The target was a CdiI immunity protein domain-containing protein from Suttonella ornithocola, or possibly one domain of it. The binding site was a largely helical surface with both hydrophobic and polar side chains, and the binder was a 116-residue nanobody.

Target sequence: MNEELDNLLCEKYPKIFALRHDENSCMSRGFECGEGWFDLIDTLCASIQSYIDQENEAGNPVKQVVARQVKEKLYTLRFYYNAKEVNDPFIDGMIYFAERISEKIPQE

Starting nanobody: QVQLQESGGGLVQPGGSLRLSCAASGDTFLIFIMGWYRQSPGKQRELVATILPNGVTRHVYSVKGRFTISRENAKNAWYLQMNSLKPEDTGVYYCHAILLFRGESWGQGTQVTVSS

Structure prediction before any mutation:
Amino acid sequence: MNEELDNLLCEKYPKIFALRHDENSCMSRGFECGEGWFDLIDTLCASIQSYIDQENEAGNPVKQVVARQVKEKLYTLRFYYNAKEVNDPFIDGMIYFAERISEKIPQE
Amino acid sequence: QVQLQESGGGLVQPGGSLRLSCAASGDTFLIFIMGWYRQSPGKQRELVATILPNGVTRHVYSVKGRFTISRENAKNAWYLQMNSLKPEDTGVYYCHAILLFRGESWGQGTQVTVSS
């Protein structure tokens, strides 16, 4: 993904992409996919962060999603995150569905 | 574009039940997250429940055990079964969809009145 869109995603979702410049994380490689998935990733991250914020504000603790790697593999979006720590079926479901839909969207 | 239409609202006594329906039309393949919101008089619109296309659900605590969101993919529809209704459940109920590519769609709303 080009530098402009990479920066935009990280500026919009700084908590999710907190590891973007951590050399010990695969996320330091940036978004290893085409620009055609920018809107899909943006929609996914907005939905995840809104859910986390709404639940925590309501007093229902939800751990922050932190992306560890975002890439294309076998024509499918792969969104890797701190799943064991978060342990939330609704977040897992959002990510799973976004990954399946990516198979129908040209990434270029 | 996705259009949403609610039905099933009405007047009911406390302890009663209602089932709301939402029918989606248009580019329904864009629907990412489906849900229901409500707005009580003098209050802001608030989330009630959401459902993902794979059937995973979320309900706010004030309705857990009383309301159930469900979906019917073949009809591009989702439902809110409301049991054990209370006067504080009174309001306008909106179906809602989050769409791929940063959009959302709202229904026009259906009135639910729980009168003691």

All structures and binding outcomes described here were computed, not measured. Residues are numbered sequentially along each chain, not by an antibody scheme. Each round introduced two mutations into the current lead, initially the starting nanobody, and was judged against it.

## Round 1: positions 32 and 56

Phe32Thr/Val56His reduced predicted binding. In CDR1, Phe32 had packed against the target's Thr43, Leu44, Met94, Phe97 and Ala98, while Val56 in CDR2 rested on target Phe90. The variant could not be placed with confidence, leaving it unclear whether the short threonine or the larger, polar histidine was responsible.

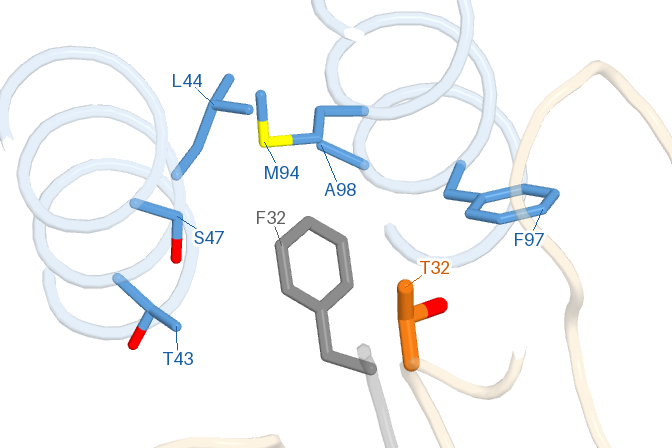
Phe32Thr is shown near target Thr43, Leu44, Met94 and Phe97, with the old side chain gray, the new one orange and target residues blue. In every panel, a dashed line is a polar contact in that particular model; the description keeps to bonds found in a majority of the models.

## Round 2: positions 33 and 98

Ile33Leu/Ile98Pro was expected to hurt binding. Ile33 in CDR1 had packed against target Met94, and Ile98 in CDR3 had grazed target Thr43 and Ser47. No reliable binding mode emerged. Proline restricts the backbone and may have distorted CDR3, although the reshaped side chain at 33 could also have contributed.

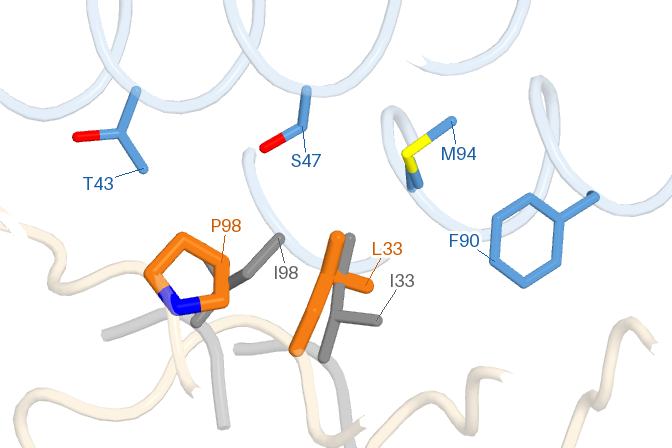
Ile33Leu/Ile98Pro is shown with target Thr43, Ser47, Phe90 and Met94.

## Round 3: positions 32 and 50

With Phe32Gln/Thr50Ser, predicted affinity rose sharply, and the variant became the current lead. Gln32 kept the packing against target Met94 and Phe97 and added hydrogen bonds to target Ser47 and the backbone of Met94. Ser50 in CDR2 only brushed target Phe90, where threonine had packed.

Elsewhere, binder Ile33 gained contact with target Phe90, and binder Leu100 with target Leu40 and Phe97. Glutamine's reach and polar tip plausibly suited this partly polar spot, but its effect was not separated from that of Ser50.

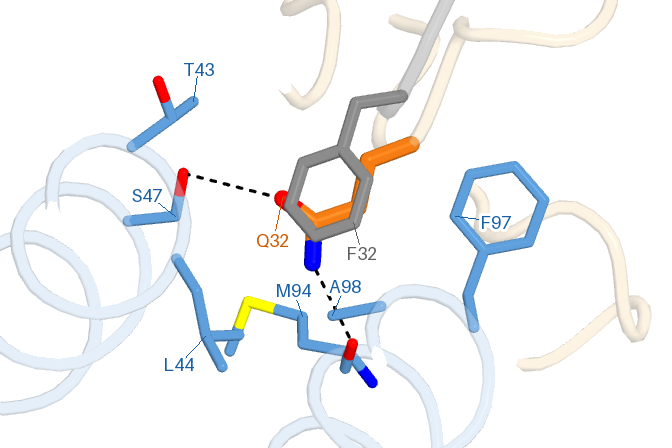
Phe32Gln is shown with target Thr43, Leu44, Ser47, Met94, Phe97 and Ala98.

## Round 4: positions 29 and 50

The predicted effect of Phe29Tyr/Ser50Lys was strongly negative. Tyr29 in CDR1 remained peripheral, adding light contact with target Lys104 to that with Phe97 and Ile101. Lys50 packed against target Phe90, but binder Arg58 lost its packing on target Tyr51 and its hydrogen bond to Gln54. The long, charged lysine may have displaced this neighbor.

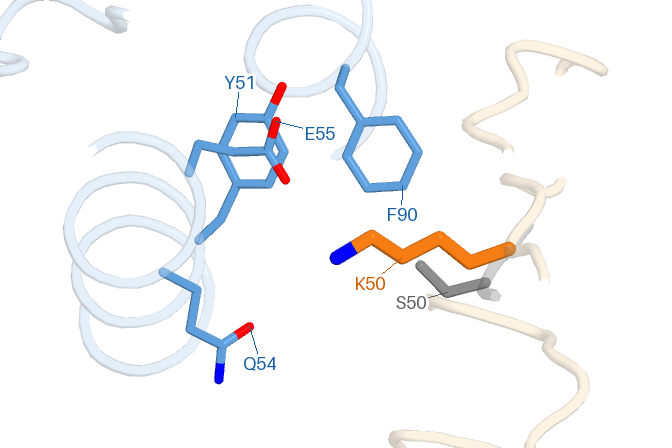
Ser50Lys is shown with target Tyr51, Gln54, Glu55 and Phe90.

## Round 5: positions 56 and 99

Val56Ala/Leu99Ala improved predicted binding, and both mutations were carried forward. Valine had packed against target Pro89 and Phe90, whereas Ala56 kept only Phe90. Position 99 in CDR3 grazed target Thr43 before and after, and binder Ile33 lost its packing on target Phe90. The contacts did not explain the gain.

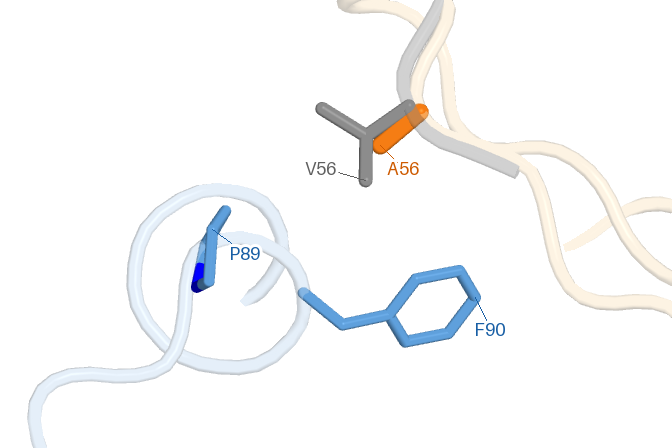
Val56Ala is shown beside target Pro89 and Phe90.

## Round 6: positions 30 and 53

Predicted affinity fell steeply with Leu30Asn/Pro53Ser. Leu30 in CDR1 had lightly touched target Phe97 and Ile101, and Pro53 in CDR2 had packed against that same Phe97. The variant's position on the target was uncertain. Both mutations put polar groups beside a hydrophobic patch, and removing proline may also have loosened CDR2.

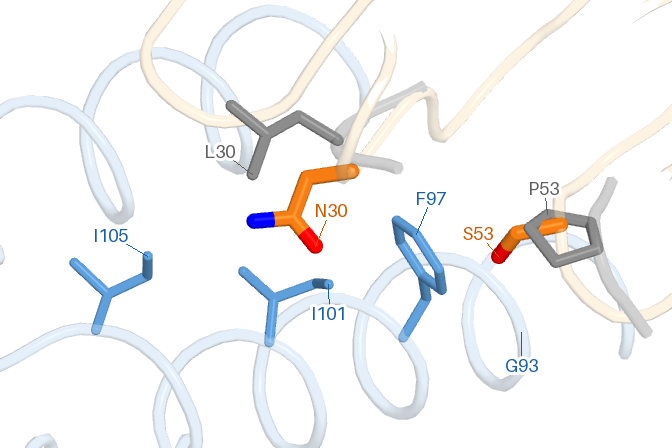
Leu30Asn/Pro53Ser is overlaid on the earlier design's pose, near target Phe97 and Ile101.

## Round 7: positions 52 and 58

Leu52Thr/Arg58Leu greatly reduced predicted binding, and no credible complex was obtained. Both positions lie in CDR2. Leu52 had covered target Phe90, Gly93 and Met94. Arg58 had packed against target Tyr51 and Phe90, hydrogen-bonded to Gln54 and formed a salt bridge with Glu55. Leucine can make neither polar interaction, and threonine offers less nonpolar surface than the leucine it replaced.

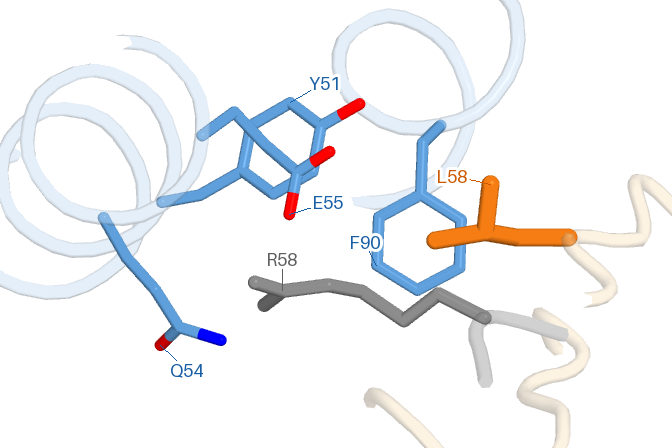
Arg58Leu is shown with target Tyr51, Gln54, Glu55 and Phe90.

## Round 8: positions 31 and 103

Ile31Leu/Gly103Ala was expected to hurt considerably. Position 31 in CDR1 still skimmed target Phe97, while position 103 in CDR3 lost its faint contact with target Thr43. Binder Ser50 gained packing on target Phe90, but binder Leu100 lost target Leu44. Glycine permits backbone shapes that other residues disfavor, so CDR3 may have depended on it.

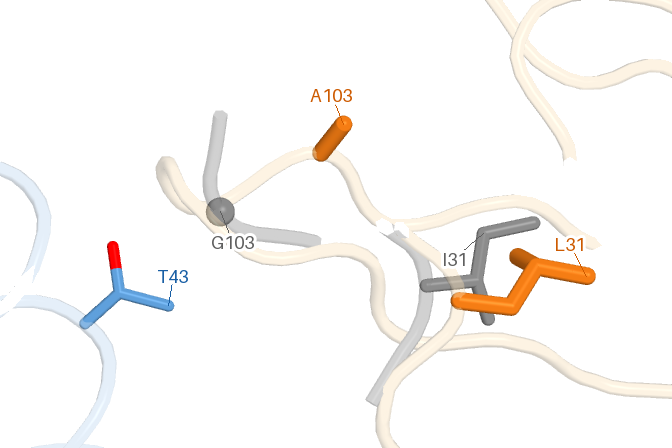
Ile31Leu/Gly103Ala is shown with target Thr43.

## Round 9: positions 50 and 103

For Ser50Val/Gly103Tyr, the predicted effect was heavily negative. Ser50 had only just reached target Phe90, as had Gly103 with target Thr43, yet the variant had no dependable pose. Both side chains grew, so crowding or a change in CDR3 shape was a plausible cause.

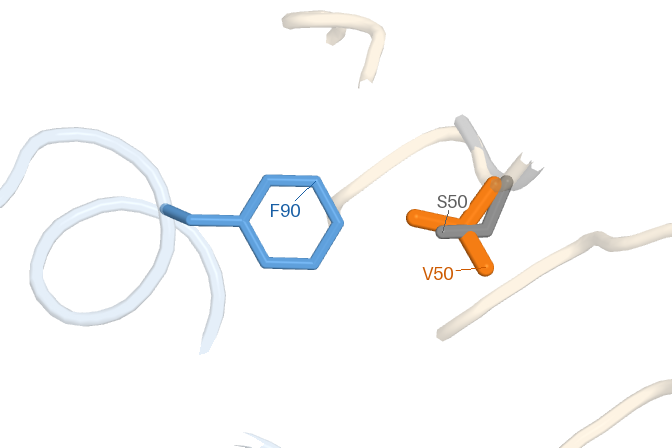
Ser50Val is overlaid on the earlier design's pose, beside target Phe90.

## Round 10: positions 58 and 101

Arg58Tyr/Phe101Val lowered predicted affinity substantially and left the binding mode unresolved. Tyrosine could not reproduce Arg58's salt bridge with target Glu55. In CDR3, Phe101 had packed against target Asp39, Leu40 and Ile105, with its backbone hydrogen-bonded to target Thr43. Valine was probably too short to span that surface.

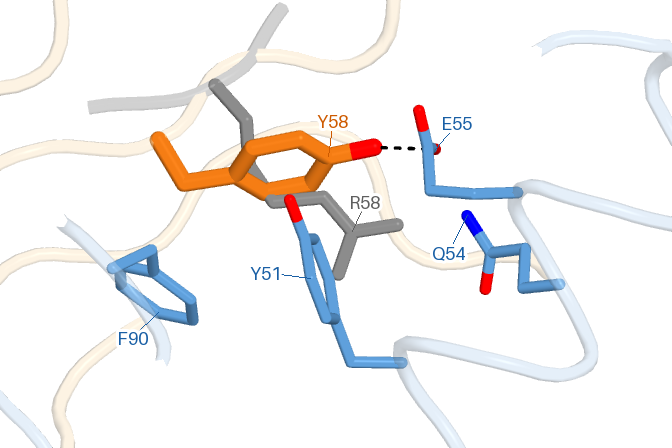
Arg58Tyr is shown with target Tyr51, Gln54, Glu55 and Phe90.

## Round 11: positions 29 and 52

Predicted binding was much reduced by Phe29Pro/Leu52Ser. Pro29 stayed marginal and no longer reached target Ile105. Ser52 kept target Phe90 but lost Gly93 and Met94. Binder Ile33, Pro53 and Ala56 gained packing nearby, but the hydrogen bond from Gln32 to target Ser47 disappeared, as did Leu100's contact with target Leu44. Together with round 7, this suggested that position 52 needed hydrophobic bulk.

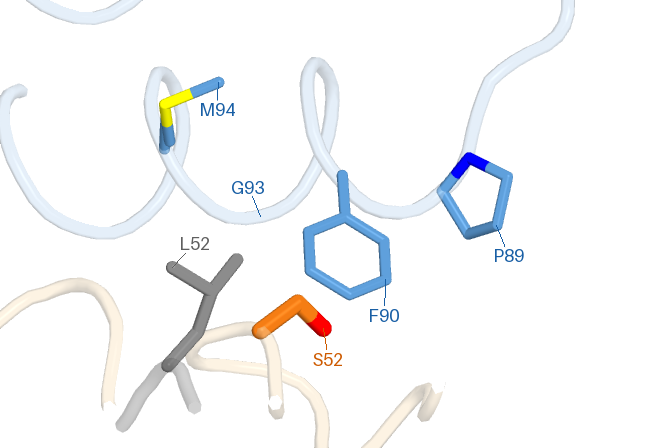
Leu52Ser is shown with target Pro89, Phe90, Gly93 and Met94.

## Round 12: positions 30 and 101

Leu30Ala/Phe101Arg had a negative predicted effect. Arg101 preserved phenylalanine's packing against target Asp39, Leu40 and Ile105 and the backbone hydrogen bond to Thr43. Binder Ala30 and Phe29 both now packed against target Ile101. These contacts did not account for the decline, though a flexible, charged side chain may have suited the partly hydrophobic surface less well than a ring.

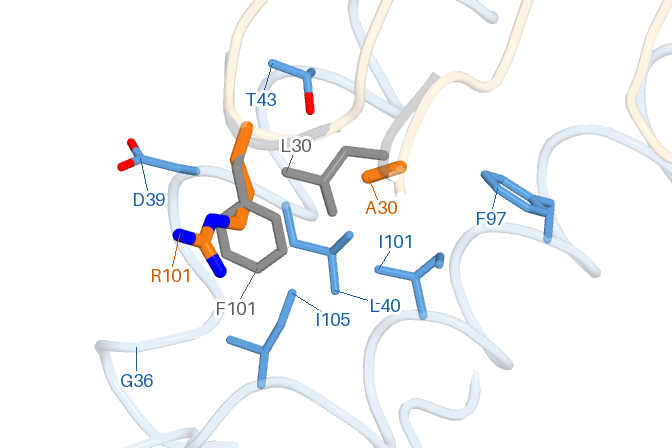
Leu30Ala/Phe101Arg is shown with target Asp39, Leu40, Thr43, Ile101 and Ile105.

## Round 13: positions 58 and 101

Arg58Ser/Phe101Asn caused a large fall in predicted affinity, and the variant could not be positioned reliably. Serine lacked the length and charge to pair with target Glu55, and asparagine offered little nonpolar surface to target Leu40 and Ile105. As in round 10, two well-connected residues changed together, so their contributions could not be separated.

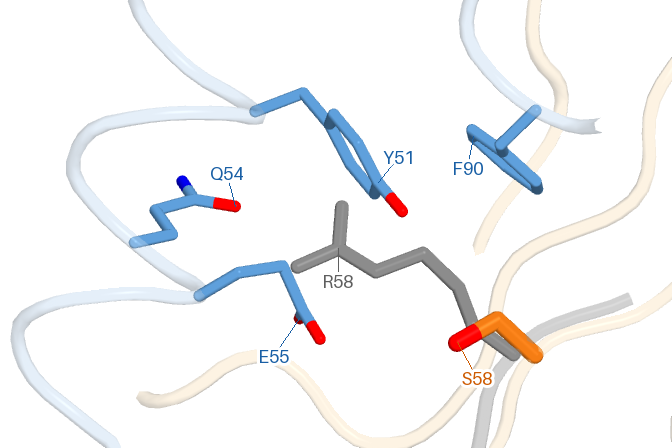
Arg58Ser is overlaid on the earlier design's pose, with target Tyr51, Gln54, Glu55 and Phe90.

## Round 14: positions 57 and 98

Thr57Ala/Ile98Asn was expected to help, and the variant became the current lead. Position 57 in CDR2 brushed target Phe90 both before and after, and position 98 did the same with target Ser47. With contacts unchanged, the reason was unclear, though an effect on loop conformation was possible.

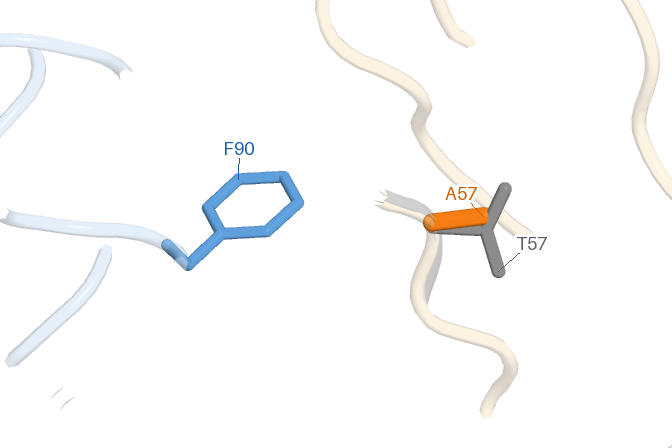
Thr57Ala is shown beside target Phe90.

## Round 15: positions 50 and 100

Ser50Lys/Leu100Gly severely reduced predicted binding. Leu100 in CDR3 had nestled among target Leu40, Leu44, Phe97, Ala98 and Ile101. The variant adopted a different pose, in which Gly100 grazed target Lys104, Ile105 and Pro106, and Lys50 left target Phe90 to form salt bridges with Glu35 and Glu108. The new charge pairs apparently did not make up for losing the hydrophobic anchor.

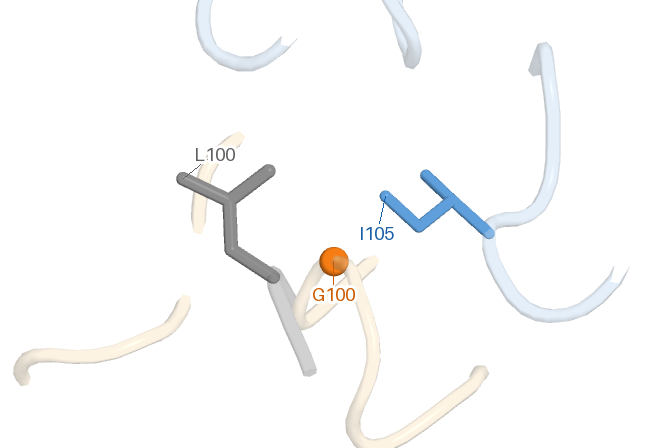
Leu100Gly is shown near target Ile105, with the old binder laid onto the new pose.

## Round 16: positions 32 and 98

Predicted affinity dropped markedly with Gln32Tyr/Asn98Thr, and no convincing pose was found. Asn98 had made only light contact with target Ser47, whereas Gln32 had hydrogen-bonded to it and to the backbone of target Met94. A rigid tyrosine ring probably could not reproduce both bonds, though Thr98 may have shared responsibility.

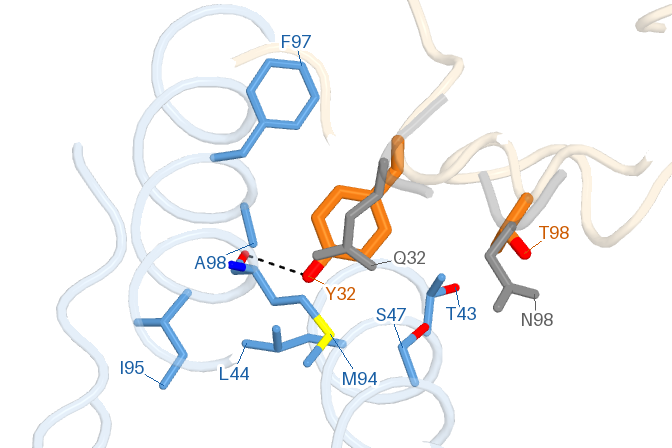
Gln32Tyr/Asn98Thr is shown with target Thr43, Ser47, Met94 and Phe97.

## Round 17: positions 30 and 31

The predicted effect of Leu30Asp/Ile31Val was large and negative. Both positions kept their light contacts near target Phe97. Binder Phe29 gained target Ile101, and Leu100 gained packing and a backbone hydrogen bond with target Thr43. However, hydrogen bonds from binder Gln32 to target Ser47 and from framework Tyr37 to target Gln54 were lost, along with Phe101's packing on target Asp39. A negative charge beside the hydrophobic patch may have shifted the interface.

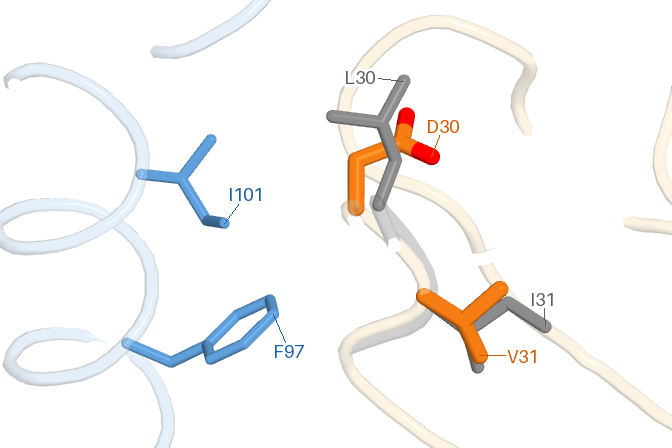
Leu30Asp/Ile31Val is shown with target Phe97 and Ile101.

## Round 18: positions 57 and 100

Ala57Leu/Leu100Met was expected to hurt badly, and its placement on the target was uncertain. Methionine is hydrophobic but longer and more flexible than leucine, and may have fitted the pocket around target Leu44 and Phe97 poorly. Alternatively, Leu57 may have been too bulky where alanine had just reached target Phe90.

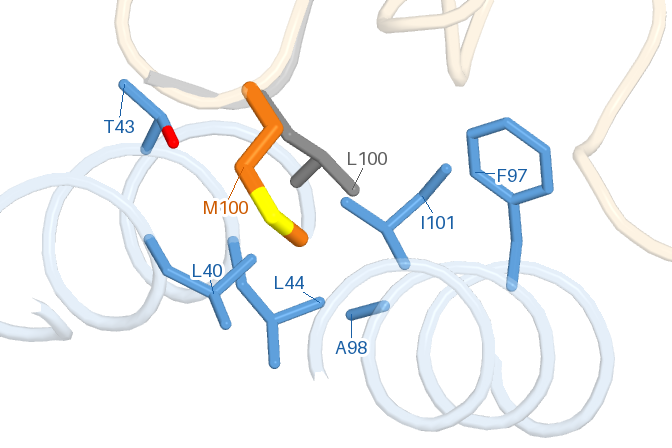
Leu100Met is overlaid on the earlier design's pose, with target Leu40, Leu44, Phe97, Ala98 and Ile101.

## Round 19: positions 53 and 100

With Pro53Val/Leu100Asp, predicted binding was greatly reduced, and no trustworthy complex emerged. Valine removed the proline ring that had lain against target Phe97. Aspartate placed a charge where leucine had packed among five nonpolar target residues, and the cost of burying it was a likely contributor.

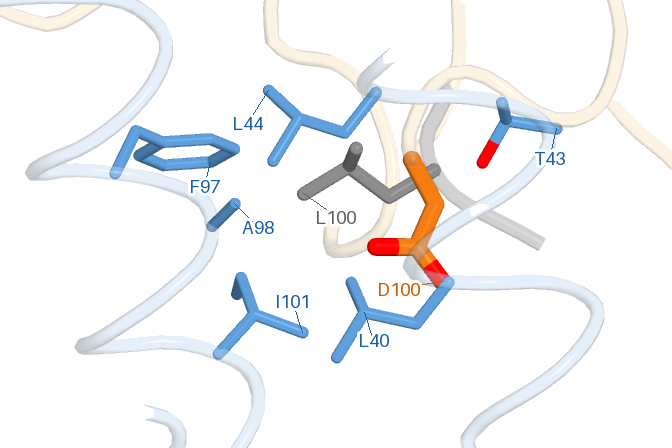
Leu100Asp is overlaid on the earlier design's pose, with target Leu40, Leu44, Phe97, Ala98 and Ile101.

## The resulting design

The best design was the lead from round 14, carrying Phe32Gln/Thr50Ser/Val56Ala/Thr57Ala/Ile98Asn/Leu99Ala. Its predicted binding was far better than that of the starting nanobody, and its interface was modelled with confidence.

Final nanobody: QVQLQESGGGLVQPGGSLRLSCAASGDTFLIQIMGWYRQSPGKQRELVASILPNGAARHVYSVKGRFTISRENAKNAWYLQMNSLKPEDTGVYYCHANALFRGESWGQGTQVTVSS

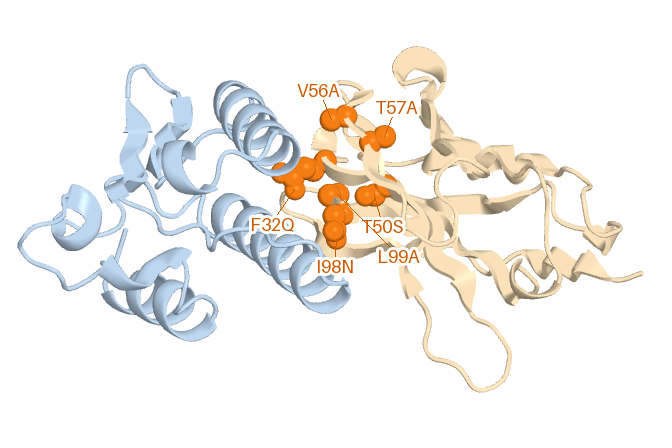
The whole final complex is shown with the target pale blue, the binder pale orange and the side chains that differ from the start as orange spheres.

## What the predictions favored

Because mutations came in pairs, preferences at single positions remain inferences. The predictions favored hydrophobic cover of the target's helical face: binder Leu100 in the pocket formed by target Leu40, Leu44, Phe97, Ala98 and Ile101, and binder Phe101 across target Asp39, Leu40 and Ile105. Binder Leu52, Ile33 and Pro53 extended that cover over target Phe90, Met94 and Phe97.

They also favored polar side chains long enough to reach specific partners. Binder Gln32 bridged target Ser47 and the Met94 backbone, Arg58 engaged target Gln54 and Glu55, and Tyr37 added a hydrogen bond to target Gln54. Around these, the preferred design had small residues at binder positions 50, 56, 57 and 99, asparagine at 98 and glycine at 103.

The changes to avoid, according to the predictions, were shortening or adding charge to the hydrophobic anchors, replacing Gln32 or Arg58, adding bulk at binder positions 50, 57 or 103, and placing polar groups at binder position 30, beside the target's hydrophobic patch.